Mutating a minibinder against a bacterial GntR-family DNA-binding transcriptional regulator

Target sequence: MTGAAAARPRGAGSHGSAPETVREALRVSISSGELAPGSQLRQDELAERFGTSRIPVREALRQLEAEGFVTFLPNRGAVVSDLSIDEVIELLEIRIALECHALRLAIPAMGESDLEEAKAILQSYDEEPDPAKWGTFNWKFHEMLYIPCNRPRLLSMIEANYGHVSRFTRTLVSRAAGKERPQREHYHLLELCRDGQIEKAVRLLREHIVETQKTLRSAQRHAARDLGSGG

Starting binder sequence: GETEDERLHRELEEAAARYVSFAVRSKQAIAEVEERLARAGGEEAEELQRELFRLQDELFKANREFLAYLQDYMDRRF

Co-folded model of the target and the binder:
């Protein structure tokens, strides 16, 4: 009843919002890569971190499990989920459906200020020397193009779907190719949007995603043959 | 002959194939250890538990590394 831990301080007057606050903060930490696959998500540590009890933390973790960000392992408790190639392929299919639809709705609704904001993001990306940050600019540009669709639920679904793979935005490496090709394609896409070329813009976006899917499916087929069928 | 884009595409394709093969074998090994652990006790159970954690950690690491390559590949192409 007056259990101090039921905790008026942590609730700050909003017990109904605490699980959602924890869920969103963890989702962001997982999507940013701060919490890597396999990281343990201990309820007591999270409760302390968020200034709350374990109950809203547990609720948040169950919601994240339902969303695919968290897995409960019998011997380790809650951990950040990994993501199989089958799951990546499905996420790319969902991405095509949602983002192409959002772009199709957005282009007729774009004003000059929307186009100027998107261009400013590309210019900031041009000036960013750290490859670990390029993925963030890439996503900001694409997301900016969808905002004029004015469909909050669709945008939320797009962001959630992107969050499943965005956690690996850090570059592992010395890449021989720079950002010149993606930036050239981005400026081309922006020009198509400015000119109202809806189906050409949607096709360009779709084609880039489909190419990646085909590569992953090919790799899956080759690996399956190597492991089992004796080719 | 080969363009830089073609090289990067081939490198991703090879990395994905290696990851898929590794992931399948790792999951099979994990399942075998879990099955033995369910029937083991004492010192054998402790050894099997350590092996299970090692296998799980290796698979999580491989997944993280592959997904980083995939995201970087996508960002560099579009």
């Amino acid at each position: 009843m007056t259990g101090a831990a039921a905790a008026r301080p942590r609730g700050a007057g909003s017990h109904g919002s605490a699980p959602e606050t924890v869920r969103e903060a963890l989702r962001v930490s997982i999507s940013s890569g701060e919490l890597a696959p396999g990281s343990q998500l201990r309820q007591d540590e999270l409760a302390e971190r968020f200034g709350t009890s374990r109950i809203p933390v547990r609720e948040a973790l169950r919601q994240l499990e339902a969303e695919g960000f968290v897995t409960f392992l019998p011997n380790r408790g809650a951990v950040v989920s990994d993501l199989s190639i089958d799951e990546v392929i499905e996420l790319l299919e969902i991405r095509i459906a949602l983002e192409c639809h959002a772009l199709r709705l957005a282009i007729p609704a774009m004003g000059e200020s929307d186009l100027e904001e998107a261009k400013a993001i590309l210019q900031s990306y041009d000036e960013e020397p750290d490859p670990a940050k390029w993925g963030t600019f890439n996503w900001k540009f694409h997301e900016m193009l969808y905002i004029p669709c004015n469909r909050p639920r669709l945008l939320s679904m797009i962001e959630a779907n992107y969050g499943h793979v965005s956690r690996f935005t850090r570059t592992l490496v010395s890449r021989a190719a720079g950002k010149e090709r993606p930036q050239r394609e981005h400026y081309h896409l922006l020009e198509l949007c400015r000119d109202g070329q809806i189906e050409k813009a949607v096709r360009l976006l779709r084609e880039h995603i489909v190419e990646t899917q085909k590569t992953l499916r090919s790799a899956q087929r080759h690996a399956a043959r190597d492991l089992g069928s004796g080719g | 002959g080969e363009t830089e884009d073609e090289r990067l595409h081939r490198e991703l394709e090879e990395a994905a194939a290696r990851y898929v093969s590794f992931a399948v074998r790792s999951k099979q090994a994990i399942a075998e250890v879990e099955e033995r652990l369910a029937r083991a006790g004492g010192e054998e159970a402790e050894e099997l538990q350590r092996e299970l954690f090692r296998l799980q950690d290796e698979l999580f690491k491989a997944n993280r590394e592959f997904l980083a390559y995939l995201q970087d590949y996508m960002d560099r192409r579009f």

All structures and binding outcomes here were computed with a model, and none was measured.

The first mutant carried Leu12Phe, at a position in the binder's first helix with no steady target contact. Placed in the starting design, the initial incumbent, it shifted predicted binding unfavorably. The model could not place the mutant reliably, so no contacts were available to explain the drop.

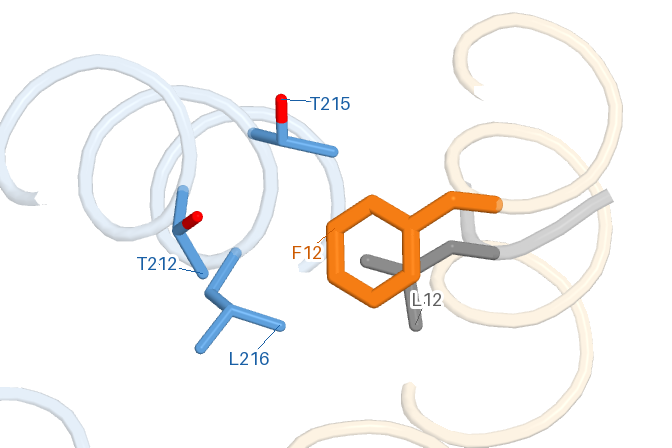
Leu12Phe beside target Thr212, Thr215 and Leu216, with the old side chain gray, the new one orange and target residues blue. Only one of the repeated predictions is pictured each time, with dashes for its possible hydrogen bonds; the description keeps to bonds found in a majority of the models.

Leu12Phe+Val24Tyr paired that mutation with another in the first helix, where Val24 rested against target Leu227. The modelled hold on the target was much looser, and the pose was again uncertain. Phe12 had already fared poorly alone, so this said little about Tyr24 by itself.

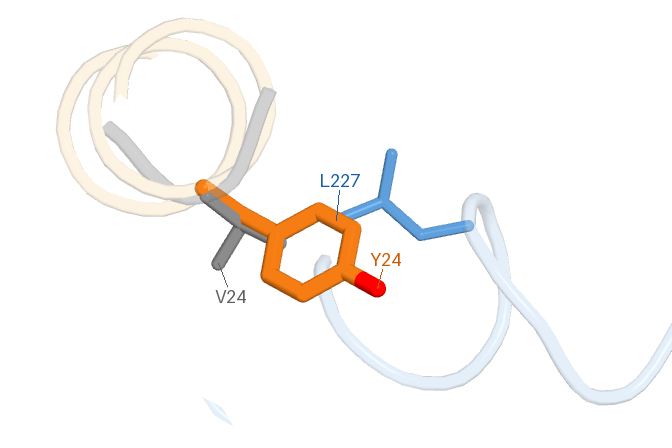
Val24Tyr, overlaid on the incumbent's pose, with target Leu227.

Arg76Ser changed a residue late in the binder's second helix that only grazed target Arg175, Ala177, Gly178, Arg181 and Pro182. Following this mutation, the binder was predicted to bind far more strongly, and it became the incumbent. Ser76 also made only light contact, but binder Asp72 gained hydrogen bonds to target Ser174 and the Arg175 backbone, while binder Arg77 lost its salt bridge to Glu211. Removing a long, positive side chain from beside the target's arginines probably eased repulsion and crowding.

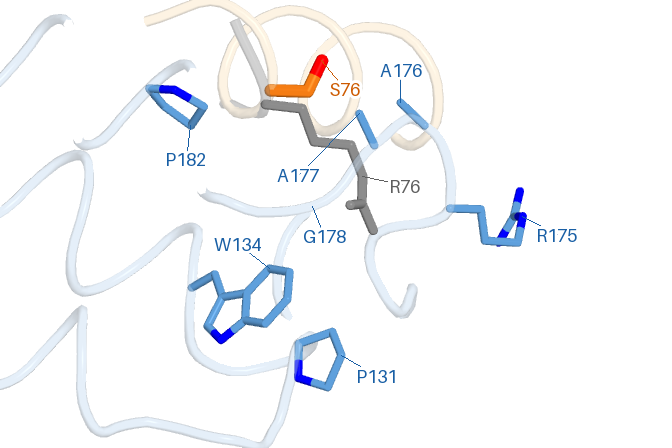
Arg76Ser with nearby target residues, including Arg175, Ala176, Ala177 and Pro182.

In Leu12Met+Phe78Tyr, Leu12 now lay against target Thr215. The binder's terminal Phe78 nestled among target His142, Glu185, His186, Leu189, Leu204, Leu205 and His208, its backbone hydrogen-bonded to Asn138, His142 and His186. The mutant was computed to be much looser than the incumbent and had no dependable pose. Tyrosine's hydroxyl may fit badly in that partly hydrophobic pocket, though Met12 could also have been responsible.

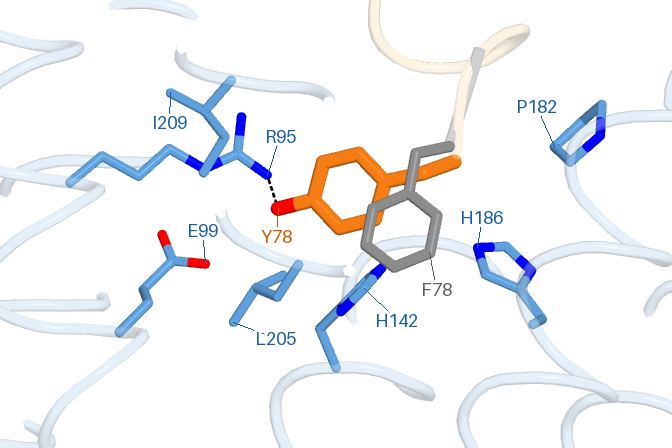
Phe78Tyr with target residues including Arg95, Glu99, His142, His186 and Leu205.

Glu4Ala+Leu70Tyr altered Glu4, which brushed target Ala177, and Leu70, which met target Leu216 from the second helix. The mutant showed sharply reduced predicted binding, and its placement was unresolved. A large polar ring might disrupt a snug contact between leucines, but the two mutations were not separated.

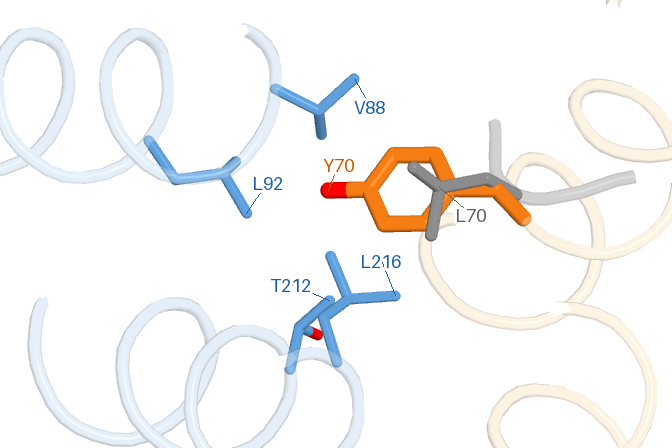
Leu70Tyr, overlaid on the incumbent's pose, with target Val88, Leu92, Thr212 and Leu216.

Leu67Tyr replaced a second-helix leucine that sat against target Leu83 and Phe168. This mutant showed poorer predicted binding. Tyr67 kept those contacts, reached Val88 and hydrogen-bonded to the backbone of Leu83 and Ile85. However, binder Asn63 traded its bond to the Leu83 backbone for one to Asp82, Val20 lost target Ile85, and Phe60 lost target Pro37. The larger ring apparently made its new bonds at its neighbors' expense.

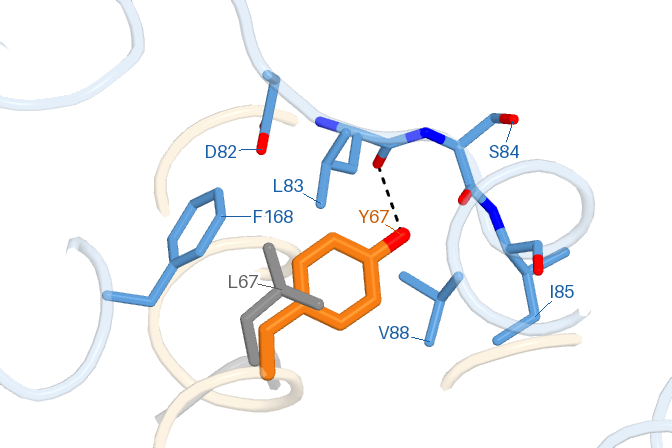
Leu67Tyr with target Asp82, Leu83, Ser84, Ile85, Val88 and Phe168.

Glu4Asp+Met74Phe shortened the residue near target Ala177 and replaced Met74, which lay against target Leu92 and Thr212. Placed in the incumbent, the pair shifted predicted binding strongly for the worse. No trustworthy pose emerged. A rigid ring may not fit where flexible methionine did, although an effect of Asp4 could not be excluded.

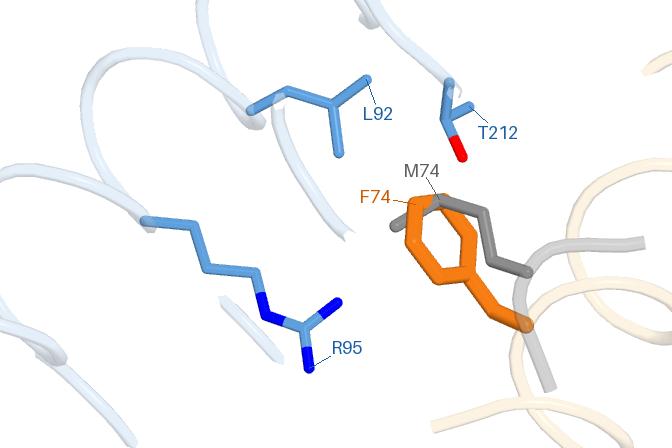
Met74Phe with target Leu92, Arg95 and Thr212.

Leu12Glu+Ser76Phe put a charge at the binder's contact with target Thr215 and a ring where Ser76 skimmed target Ala176, Ala177, Arg181 and Pro182. The modelled hold was far looser, with no settled pose. Renewed bulk at binder position 76 would fit the earlier advantage of serine over arginine, but losing the hydrophobic Leu12 was also a plausible cause.

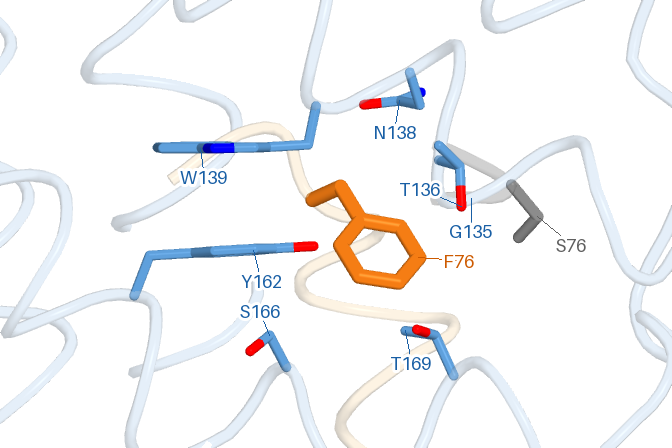
Ser76Phe, overlaid on the incumbent's pose, with target residues including Asn138, Trp139, Tyr162 and Thr169.

Glu34Lys reversed the charge of a first-helix residue that had no lasting target contact. Following this mutation, the binder was predicted to bind much more weakly and could not be positioned with confidence. The contacts did not explain this result.

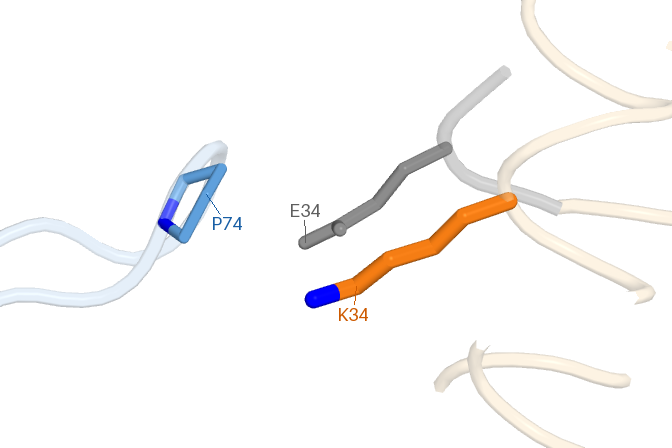
Glu34Lys with target Pro74.

Phe60Tyr+Phe78Tyr added a hydroxyl to each of two binder rings: Phe60, which touched target Pro37, Gly38, Leu73 and Asp82, and Phe78, in the pocket lined by target His142 and Leu205. The mutant was computed to be far looser than the incumbent, and its pose was uncertain. Both mutants containing Tyr78 had now fared badly, which cast suspicion on that hydroxyl without isolating it.

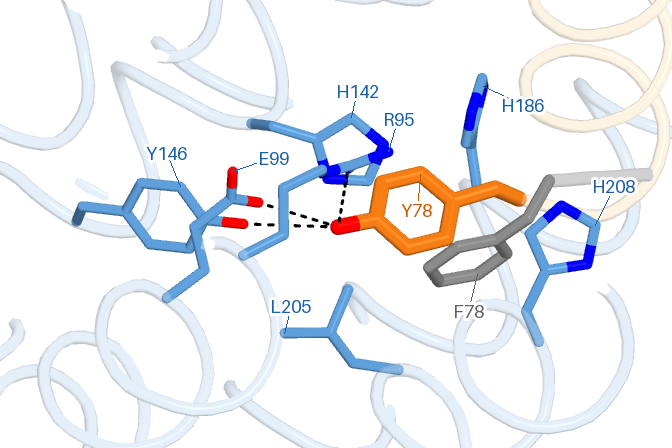
Phe78Tyr with target residues including His142, Tyr146, His186, Leu205 and His208.

Glu13Lys+Lys61Ala changed one residue in each binder helix. Glu13 hydrogen-bonded to target Ser218 and touched Ala219, while Lys61 had no steady partner. The mutant showed improved predicted binding and became the incumbent. Lys13 leaned on target Thr215, and Ala61 made no regular contact. Binder Glu65 gained a salt bridge to Arg170, Glu4 settled against Ala177 and Leu8 met Val173, while Gln71 lost Thr169 and Asp72 lost its bond to the Arg175 backbone. Removing Lys61 may have freed Glu65, one helical turn away, to pair with the target, but neither mutation was tested alone.

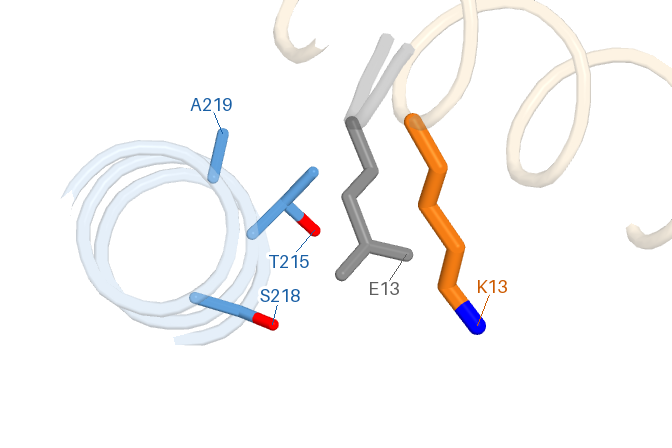
Glu13Lys with target Thr215, Ser218 and Ala219.

Val24Tyr was then tried alone, at the binder's contact with target Leu227. The mutant showed essentially unchanged predicted binding and was not kept. Tyr24 retained Leu227, reached Ala223 and hydrogen-bonded to Gln220, while binder Asn63 switched from the Leu83 backbone to Asp82 and Arg64 lost Pro37. The site seemed to have room for a ring, with gains and losses roughly cancelling.

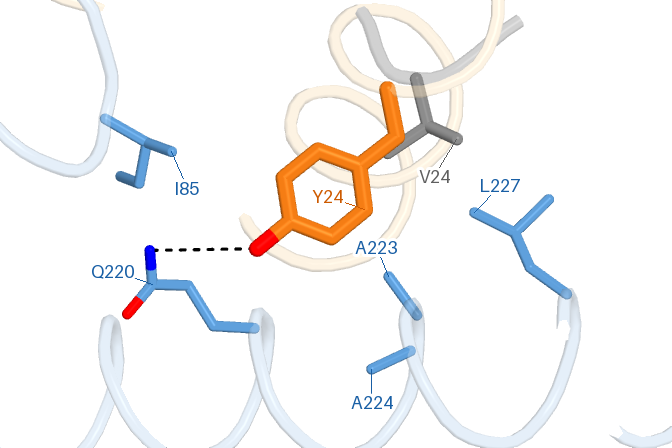
Val24Tyr with target Ile85, Gln220, Ala223, Ala224 and Leu227.

Ala23Glu+Phe53Tyr changed Ala23, which had no steady contact from the first helix, and Phe53, which lay against target Asn75 and Arg76 from the second. Placed in the incumbent, the pair shifted predicted binding very favorably and was carried forward. Glu23 met target Ser84 and Ile85 and hydrogen-bonded to the Ile85 backbone. Ile85 begins a helix, where exposed backbone NH groups tend to welcome a carboxylate. Tyr53 kept the old ring's contacts and added a hydrogen bond to the Asn75 backbone, and binder Gln56 also bonded to Asn75. Either mutation, or both, could have supplied the gain.

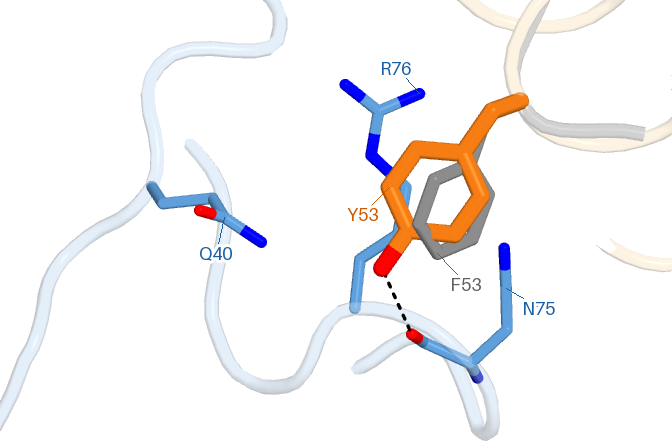
Phe53Tyr with target Gln40, Asn75 and Arg76.

Glu4Ala+Glu23Lys removed two acidic binder side chains, one against target Ala177 and the other at Ser84 and Ile85. The modelled hold became much looser. Ala4 had no steady contact, Lys23 only grazed Ser84, and binder Tyr19 lost Ile85. Lysine cannot accept a hydrogen bond from the backbone, a likely reason for the drop, although Ala4 may have contributed.

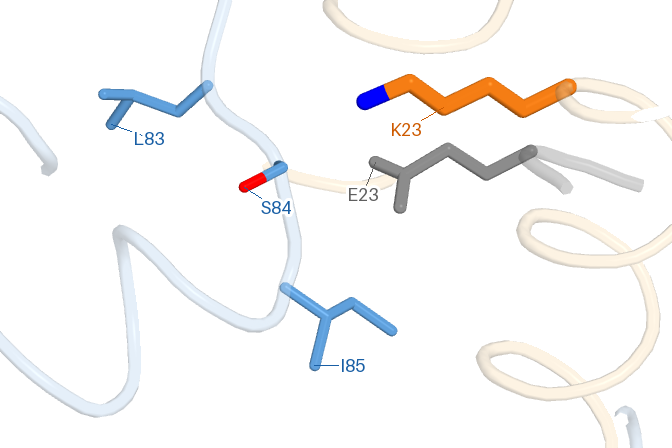
Glu23Lys with target Leu83, Ser84 and Ile85.

Val20Ala+Met74Gln shrank Val20, which touched target Ile85, Ala219 and Gln220, and put a polar residue where Met74 met target Leu92 and Thr212. Following these mutations, the binder was predicted to bind more weakly. Ala20 made only faint contacts, and binder Glu23 lost its grip on Ile85. Gln74 hydrogen-bonded to Thr212 and touched Thr169 but left Leu92. The new bond probably did not repay the lost hydrophobic packing, though each mutation's share was unknown.

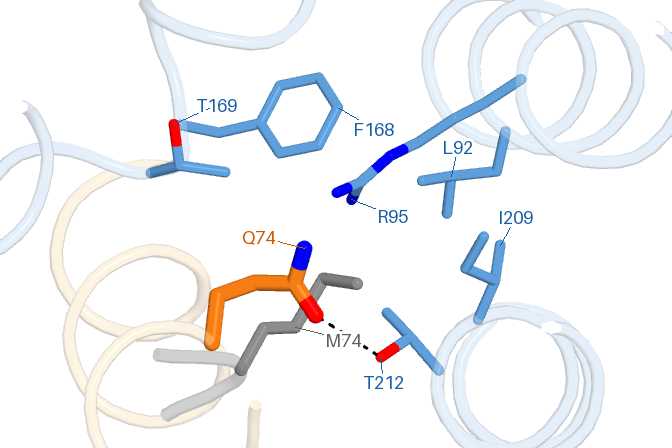
Met74Gln with target residues including Leu92, Thr169 and Thr212.

Glu23Val replaced only the binder glutamate that engaged target Ser84 and the Ile85 backbone. This mutant was computed to be far looser than the incumbent. Val23 made no steady contact, binder Tyr19 lost Ile85, and Val20 slipped from Ala219 and Gln220 toward Ala223. This isolated Glu23 as important in this design. Together with the alanine and lysine versions, it suggested that the position needs both reach and a hydrogen-bond acceptor.

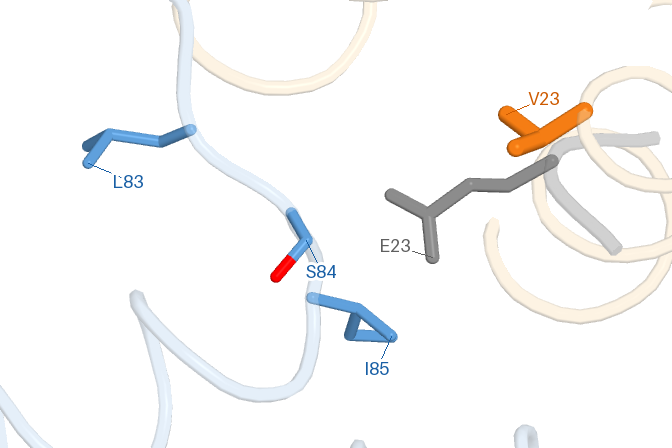
Glu23Val with target Leu83, Ser84 and Ile85.

The best design overall carried Glu13Lys+Ala23Glu+Phe53Tyr+Lys61Ala+Arg76Ser. It was predicted to bind far better than the starting design, with a confidently modelled interface.

Final binder sequence: GETEDERLHRELKEAAARYVSFEVRSKQAIAEVEERLARAGGEEAEELQRELYRLQDELFAANREFLAYLQDYMDSRF

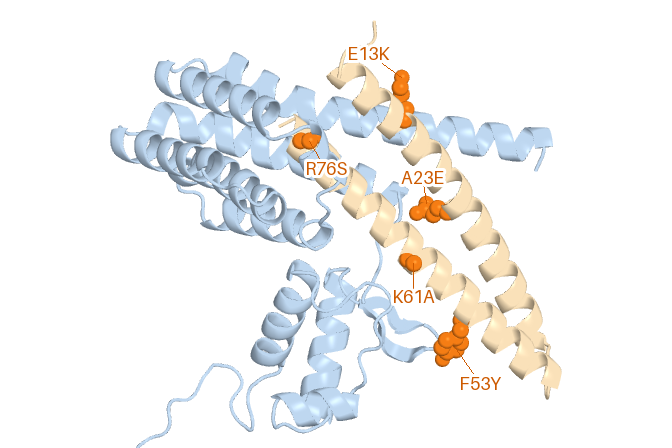
The final complex, with the target pale blue, the binder pale orange and side chains that differ from the start as orange spheres.

For this target, the predictions favor a hydrophobic center: binder Val20 and Phe66 against target Ile85, Leu67 against Leu83, Val88 and Phe168, Leu70 against Leu216, and Met74 against Leu92 and Thr212. Binder Phe60 covers the patch around target Pro37 and Leu73, and the terminal Phe78 fills the pocket around His142 and Leu205. Around these, the predictions favor polar groups matched to the target, most clearly Glu23 at the Ile85 backbone, along with a small, uncharged residue at binder position 76 near the target's arginines. The best design also sets Tyr53 against target Asn75, Asp72 against the backbone from Leu172 to Ser174, and Asp5, Asp57 and Glu65 against target Arg181, Arg76 and Arg170, respectively.

The predictions disfavor Phe12, Tyr67, Val23 and, for no evident reason, Lys34 in the binder. With less certainty, since they came only in pairs, they also disfavor Ala20, Lys23, tyrosine at 60, 70 or 78, phenylalanine or glutamine at 74, and phenylalanine at 76. An added hydrogen bond was not enough to improve predicted binding when neighboring contacts were lost with it.